# A nanobody at the surface of ribonuclease VapC

The target is ribonuclease VapC from Sphingobacteriaceae, a member of a family known from bacterial toxin-antitoxin systems. The binding site combines its N-terminus with nearby strands, loops and helices.

Target sequence: MNIILVDTSVWVNFFKGNSTRSSLHLKQSLSNTLVATCPTIVQEVLQGVRLDQDFAKIKSMFDETMQLREDQYQLSIESAILYRKLRSVGVTIRKPNDCLIATYAIKNNLAVLHDDKDFDFIAANSELRIVKP

Starting nanobody: EVQLVESGGGLVQPGRSLTLSCAASGFTLSDGISGWYRQAPGKQRELVAAILDDEAMYADSVKGRFTISRDNAKNSIYLQMNSLRPEDTALYYCAKYPSPDDDDIVGGLLKYWGQGTQVTVSS

Co-folded model of the target and the binder:
């Protein structure tokens, strides 16, 4: 049984109807894959929703996902350590939240489904696993 | 009509066992993920156990104590709950992930839910 953490980039493409390999993979795997979320992803997706009726529907969907919960202070420290490790090998992540999301995935032993190349760089230089659609 | 009906809940003493049952009508449980969730008062609903084909997964808090199973002939899933503790007190829901639907993006992510069966563990 597969459990995946779906990054904000995939949710945005999915809701906009943009067919990427990852958004199509999400759509095709819904009946046999448990979808996880984390607070960072929920905030990033919901804050971008314009219509109240869409907000309510997407929030209800997230309420039904496997919601990852971590000690936020410890998570912040581990995310900073990951960022510094990446920088030490010449990889600078543009969005600090990507390291936070990656840390959620690493701590819970989940692969990330993404449309954001930064996750490929993180995976090449850490324990992070990615879904390859 | 799609329906999930839970049964088998009740009041039990700590250390005892219960078996929950969920019968589905209007669709087939075996064509995707199904499972058990629970919601204690004032808390959010949480996954307890899920099953796909012959593979099961469990929340850490119930591993070794709870067992999920499926009977395809009866279109039913079960939750065997052993060594019950007061913190297992909750409303237990049966859930089914929908089959893929290319035309309903958000609807394809929402689960079908039963009405729940109450389990209360107290001395």

All structures and binding effects here are model predictions, not experimental findings. Numbering is sequential along each chain and follows no antibody scheme. Each trial is compared with the parent, the best design so far, which changes only when a variant improves on it.

## CDR3 beside target Glu64

Histidine in place of Leu110, in the binder's CDR3, leaves a binder predicted to be about equally good. Leucine lies against target Met61. Histidine keeps that contact, reaches Ser60 and hydrogen-bonds to Glu64, while binder Ala50 loses target Met1. An added hydrogen bond need not bring a net benefit.

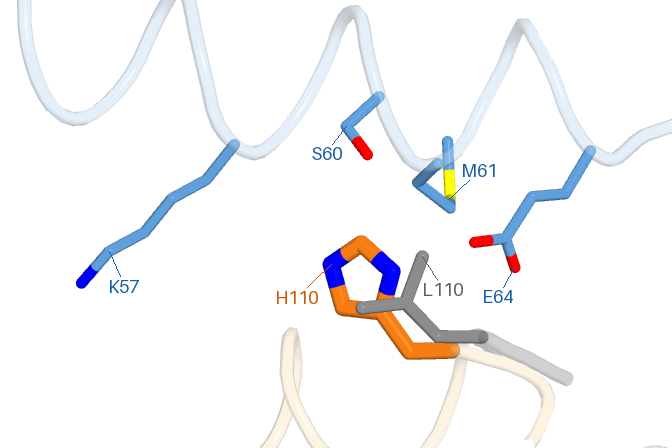
Histidine in place of Leu110 near target Ser60, Met61 and Glu64, with the old side chain gray, the new one orange and target residues blue. Dashes in these pictures mark polar contacts in a single prediction; the description keeps to bonds found in a majority of the models.

With isoleucines in place of both Tyr97 and Lys111 in CDR3, the binder is expected to bind far less tightly. In the parent, Tyr97 rests on target Leu34 and Lys111 hydrogen-bonds with target Glu64. The variant cannot be placed reliably, and neither substitution can be blamed alone.

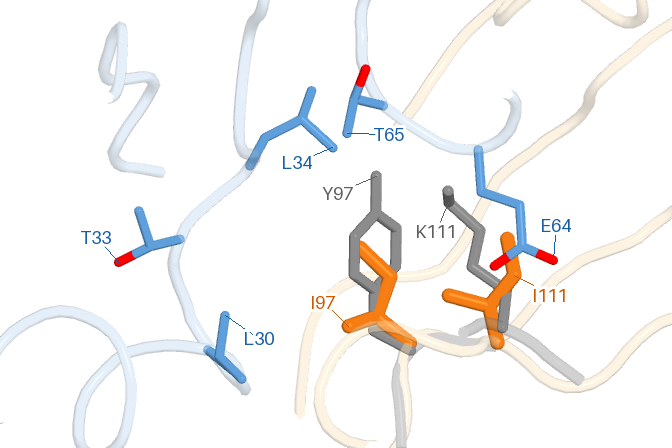
Isoleucines in place of Tyr97 and Lys111, with target Leu30, Leu34 and Glu64.

## CDR1 and CDR2 around the target's N-terminus

Aspartate in place of Ile33, in CDR1, is predicted to be far worse than the parent. Isoleucine nestles among target Met1, Ser31, Asn32, Thr33 and Leu34, and its backbone hydrogen-bonds to that of Ser31. No dependable complex emerges with aspartate, plausibly because burying a charge beside methionine and leucine is costly.

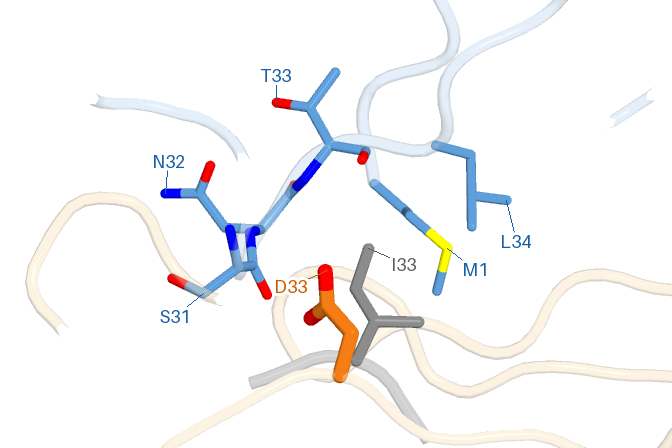
Aspartate in place of Ile33, laid onto the parent's pose, with target Met1 and Ser31 through Leu34.

The binding prediction for leucine in place of Met57, in CDR2, is a gain. Methionine touches target Ile3, Leu34 and Met66, whereas leucine here touches only Ile3, so the contacts do not explain the result. Leucine may lose less flexibility on binding. This variant becomes the parent.

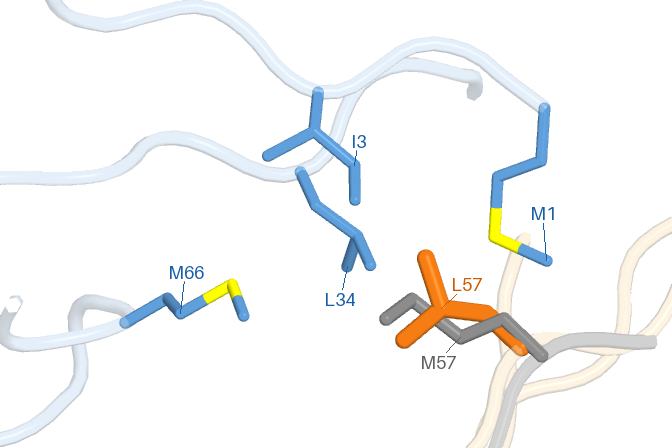
Leucine in place of Met57, with target Ile3, Leu34 and Met66.

Phenylalanine in place of binder Ile33 leaves a far weaker binder in the prediction. Isoleucine's close fit against the target loop around Asn32 gives way to an uncertain placement. Being hydrophobic is apparently not enough, and the ring may be too bulky.

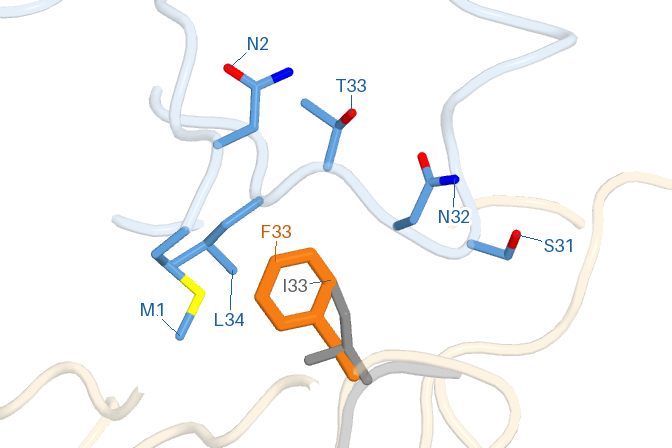
Phenylalanine in place of Ile33, with target Met1, Asn2 and Ser31 through Leu34.

With glycine in place of the same Ile33, the binder is expected to bind far less tightly. Again the complex is unresolved. Glycine could still offer the backbone hydrogen bond, but has no side chain to cover target Met1 and Leu34. Together, these substitutions suggest a need for a nonpolar side chain of moderate size.

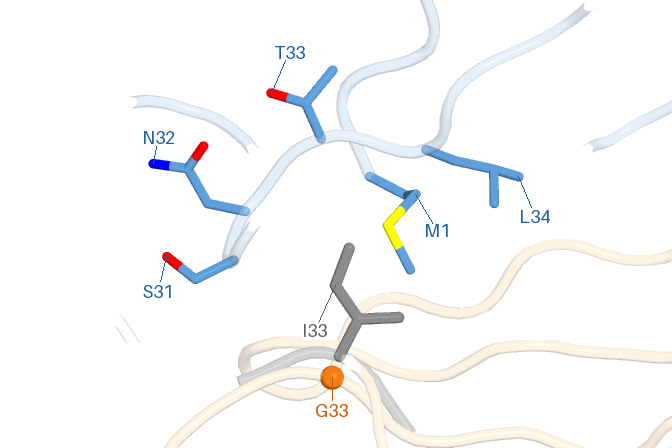
Glycine in place of Ile33, with target Met1 and Ser31 through Leu34.

## The middle of CDR3 and the CDR2 flank

Asparagine in place of Pro100 with tyrosine in place of Ile105, both in CDR3, is computed to be roughly equivalent to the parent. Proline grazes target Ser31 and isoleucine meets target Phe14, while neither replacement holds a steady contact. Those contacts may be dispensable here, or the two effects may cancel.

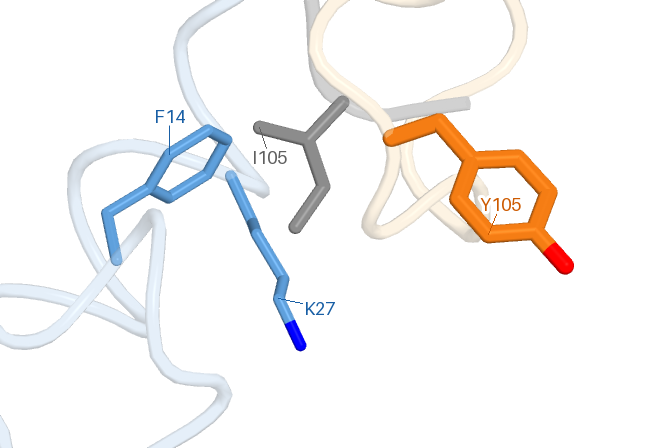
Tyrosine in place of Ile105, with target Phe14 and Lys27.

The binding prediction for arginine in place of Pro98, in CDR3, is essentially no change. Proline only brushes target Ser31, and arginine finds no lasting partner, though binder Pro100 gains target Lys27. The new charge probably stays in water, where it costs little.

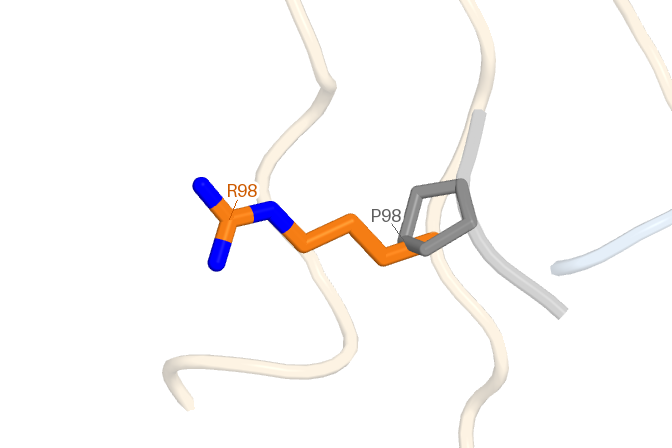
Arginine in place of Pro98, with no target residue near enough to draw.

Phenylalanine in place of Gly108, in CDR3, leaves a binder predicted to be weaker. Glycine scarcely reaches target Leu30, while the ring lies against Phe14, Lys27 and Leu30. The added contacts do not explain the loss; perhaps the loop needs a backbone shape that glycine adopts more easily.

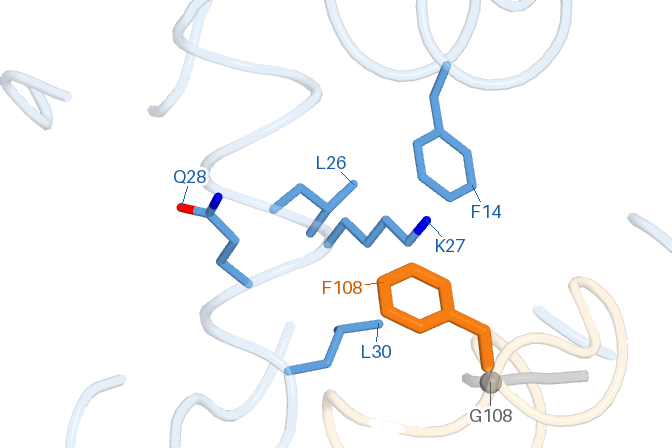
Phenylalanine in place of Gly108, with target Phe14, Lys27 and Leu30.

With valine in place of Leu52 in CDR2 and serine in place of Pro100 in CDR3, the binder is expected to bind far less tightly. In the parent, Leu52 leans on target Asn32 and Pro100 skims Ser31; the variant has no trustworthy bound arrangement. Valine may be too short or serine may loosen the loop, but the trial cannot separate them.

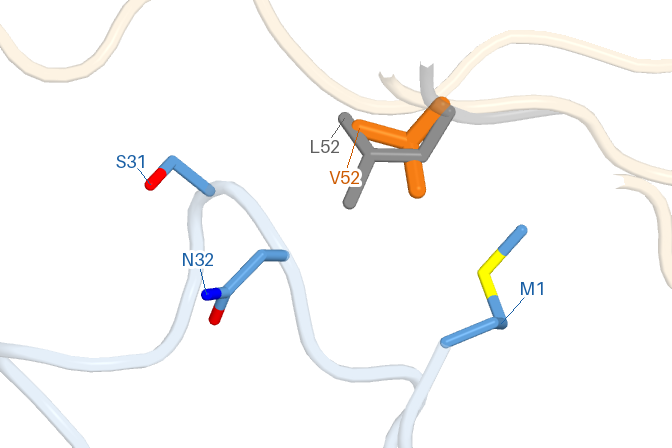
Valine in place of Leu52, with target Met1, Ser31 and Asn32.

Threonine in place of Ala56 in CDR2, with valine in place of Ile105 in CDR3, is predicted to be far better than the parent. Threonine lightly touches target Met1, where alanine had no stable contact, and valine keeps isoleucine's contact with target Phe14. Binder Pro100 gains target Lys27, while binder Ala50 and Glu55 stop resting against Met1. These modest shifts do not explain so large a gain, and neither substitution earns the credit alone. Both are carried forward.

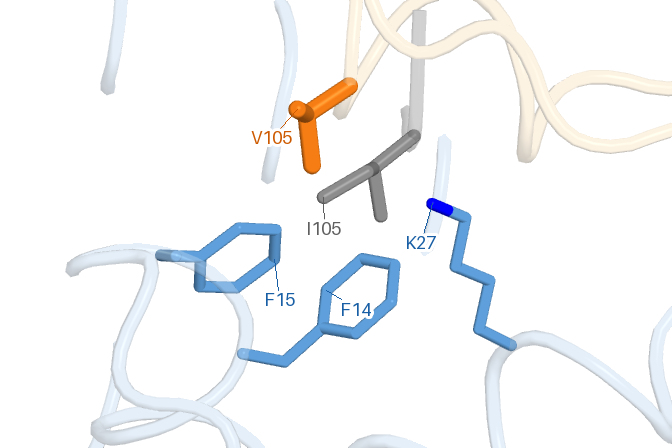
Valine in place of Ile105, with target Phe14, Phe15 and Lys27.

## Across the central face

The binding prediction for leucine in place of Tyr97, in CDR3, is a loss. Tyrosine sits against target Ser31 and Leu34, whereas leucine only skims Leu30, Thr33 and Leu34. Salt bridges from binder Asp102 to target Lys27 and binder Asp104 to target Lys57 also disappear. The ring may both fill space and support the loop.

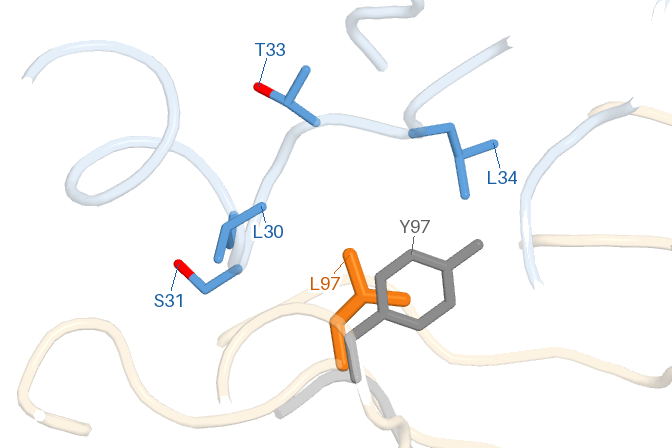
Leucine in place of Tyr97, with target Leu30, Ser31, Thr33 and Leu34.

Isoleucine in place of binder Pro100 leaves a far weaker binder in the model. Proline now contacts target Lys27 and Leu30. Isoleucine retains only Leu30, and among other shifts, binder Asp102 loses its salt bridge to Lys27. Since asparagine was tolerated in an earlier pair, proline may not be essential; isoleucine's branching next to the backbone may instead distort the loop.

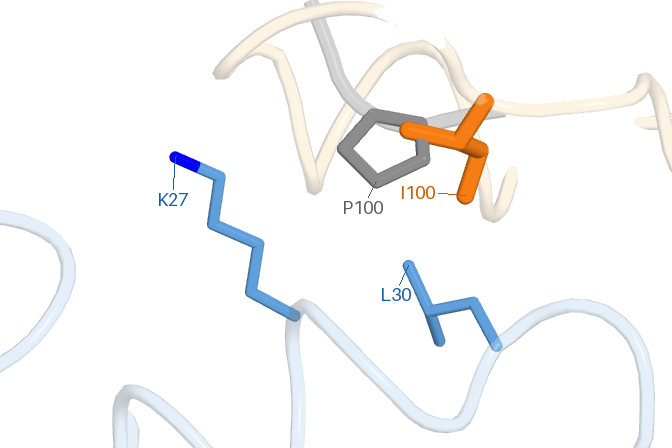
Isoleucine in place of Pro100, with target Lys27 and Leu30.

With leucine in place of Asp31 in CDR1 and valine in place of Ile51 in CDR2, the binder is expected to bind far less tightly. Leucine loses aspartate's faint contact with target Ser31, and valine, like isoleucine, hardly reaches target Met1. Binder Ala50 regains Met1, while Pro100 loses target Lys27. These contacts explain little, so either substitution may act through the nanobody's own structure.

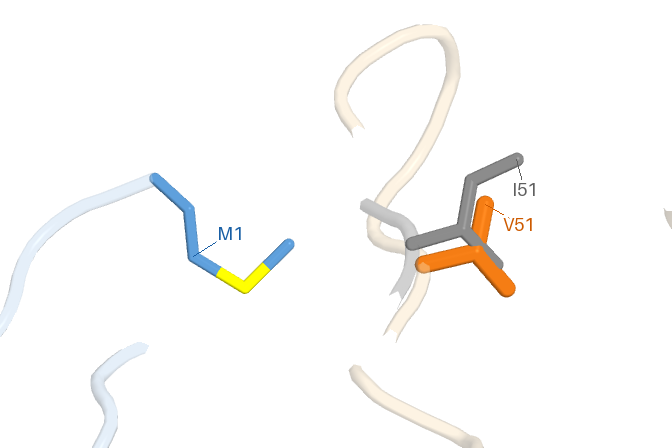
Valine in place of Ile51, with target Met1.

Threonine in place of Val106, in CDR3, is computed to be worse than the parent. Valine meets target Phe15, Lys57 and Ile58, but threonine keeps only Lys57. Binder Ile33 also loses its backbone hydrogen bond to target Ser31. The two side chains are similar in shape, so the hydroxyl probably suits this largely nonpolar patch poorly.

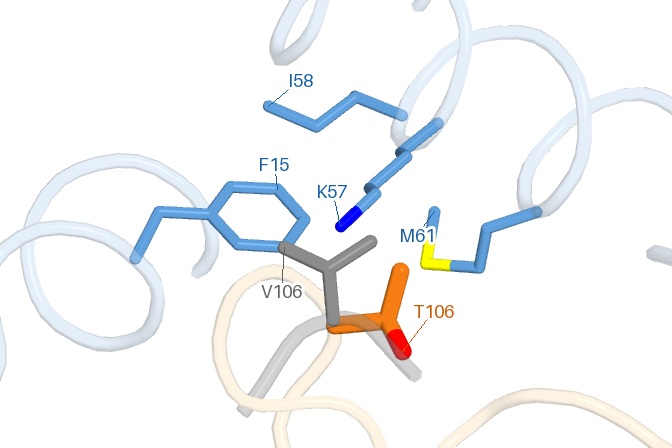
Threonine in place of Val106, with target Phe15, Lys57 and Ile58.

## The base of CDR3 and the CDR1 rim

The binding prediction for alanine in place of Leu110, in CDR3, is a gain. Leucine lies against target Ser60, Met61 and Glu64. With alanine the binder shifts, and the alanine backbone hydrogen-bonds to Glu64. Framework Tyr37 also meets Glu64 and bonds to its backbone, although binder Gln44 loses a hydrogen bond to target Arg69. A small side chain may permit a seating that leucine and histidine do not. This variant becomes the parent.

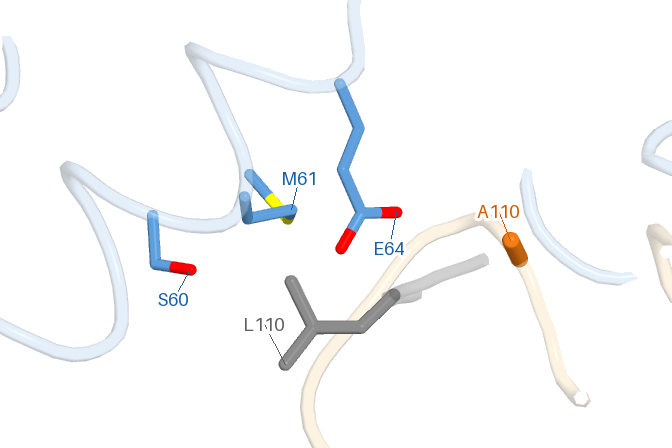
Alanine in place of Leu110, with target Ser60, Met61 and Glu64.

Histidine in place of Gly32, in CDR1, leaves a binder predicted to be far weaker. Both residues merely graze target Ser31, and contacts elsewhere are both gained and lost, giving no clear explanation. Glycine may allow the backbone shape that positions its neighbor Ile33.

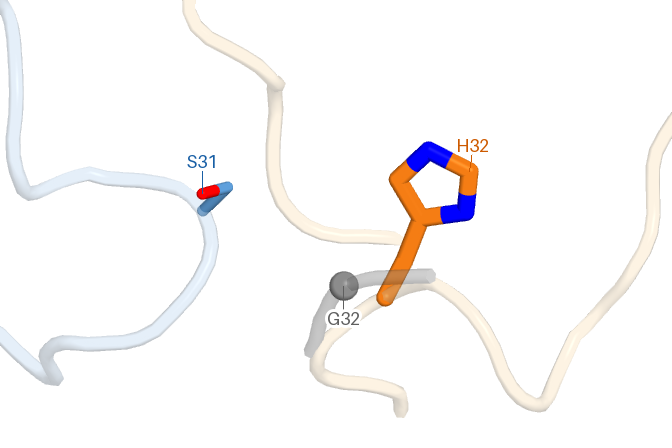
Histidine in place of Gly32, with target Ser31.

With arginine in place of Leu109, in CDR3, the binder is expected to bind far less tightly. Leucine fits among target Leu30, Val35, Met61, Glu64 and Thr65. Arginine keeps Met61 and forms a salt bridge with Glu64, but the backbone hydrogen bonds from binder positions 109 and 110 to Glu64 vanish. The charge pair apparently cannot repay the lost packing and bonds.

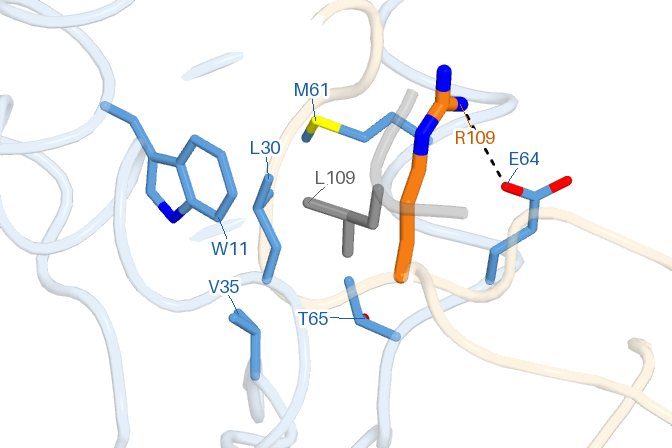
Arginine in place of Leu109, with target Leu30, Val35, Met61, Glu64 and Thr65.

## The whole interface

The best design carries Thr56, Leu57, Val105 and Ala110. It is predicted to bind far better than the start, with a confidently modelled interface.

Final sequence: EVQLVESGGGLVQPGRSLTLSCAASGFTLSDGISGWYRQAPGKQRELVAAILDDETLYADSVKGRFTISRDNAKNSIYLQMNSLRPEDTALYYCAKYPSPDDDDVVGGLAKYWGQGTQVTVSS

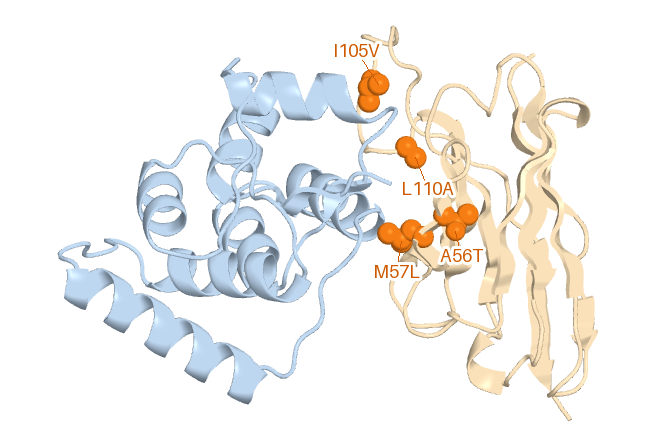
The final complex, with the target pale blue, the binder pale orange and side chains that differ from the start as orange spheres.

The predictions favor medium-sized nonpolar side chains at the core: binder Ile33 against target Met1 and the Ser31 loop, Leu109 among target Leu30, Val35 and Met61, and Leu57, which in the final complex reaches target Ile3, Leu34 and Met66. They also favor binder Tyr97 beside target Leu34, a nonpolar valine at binder position 106, and a small residue at 110, where the backbone joins the hydrogen bonds around target Glu64. Binder Thr56 and Val105 are supported only as a pair.

On the binder, the predictions argue against charge at 33 or 109, a much larger or smaller residue at 33, isoleucine at 100, and bulky replacements for Gly32 or Gly108. At this site, fit appears to matter more than added contacts.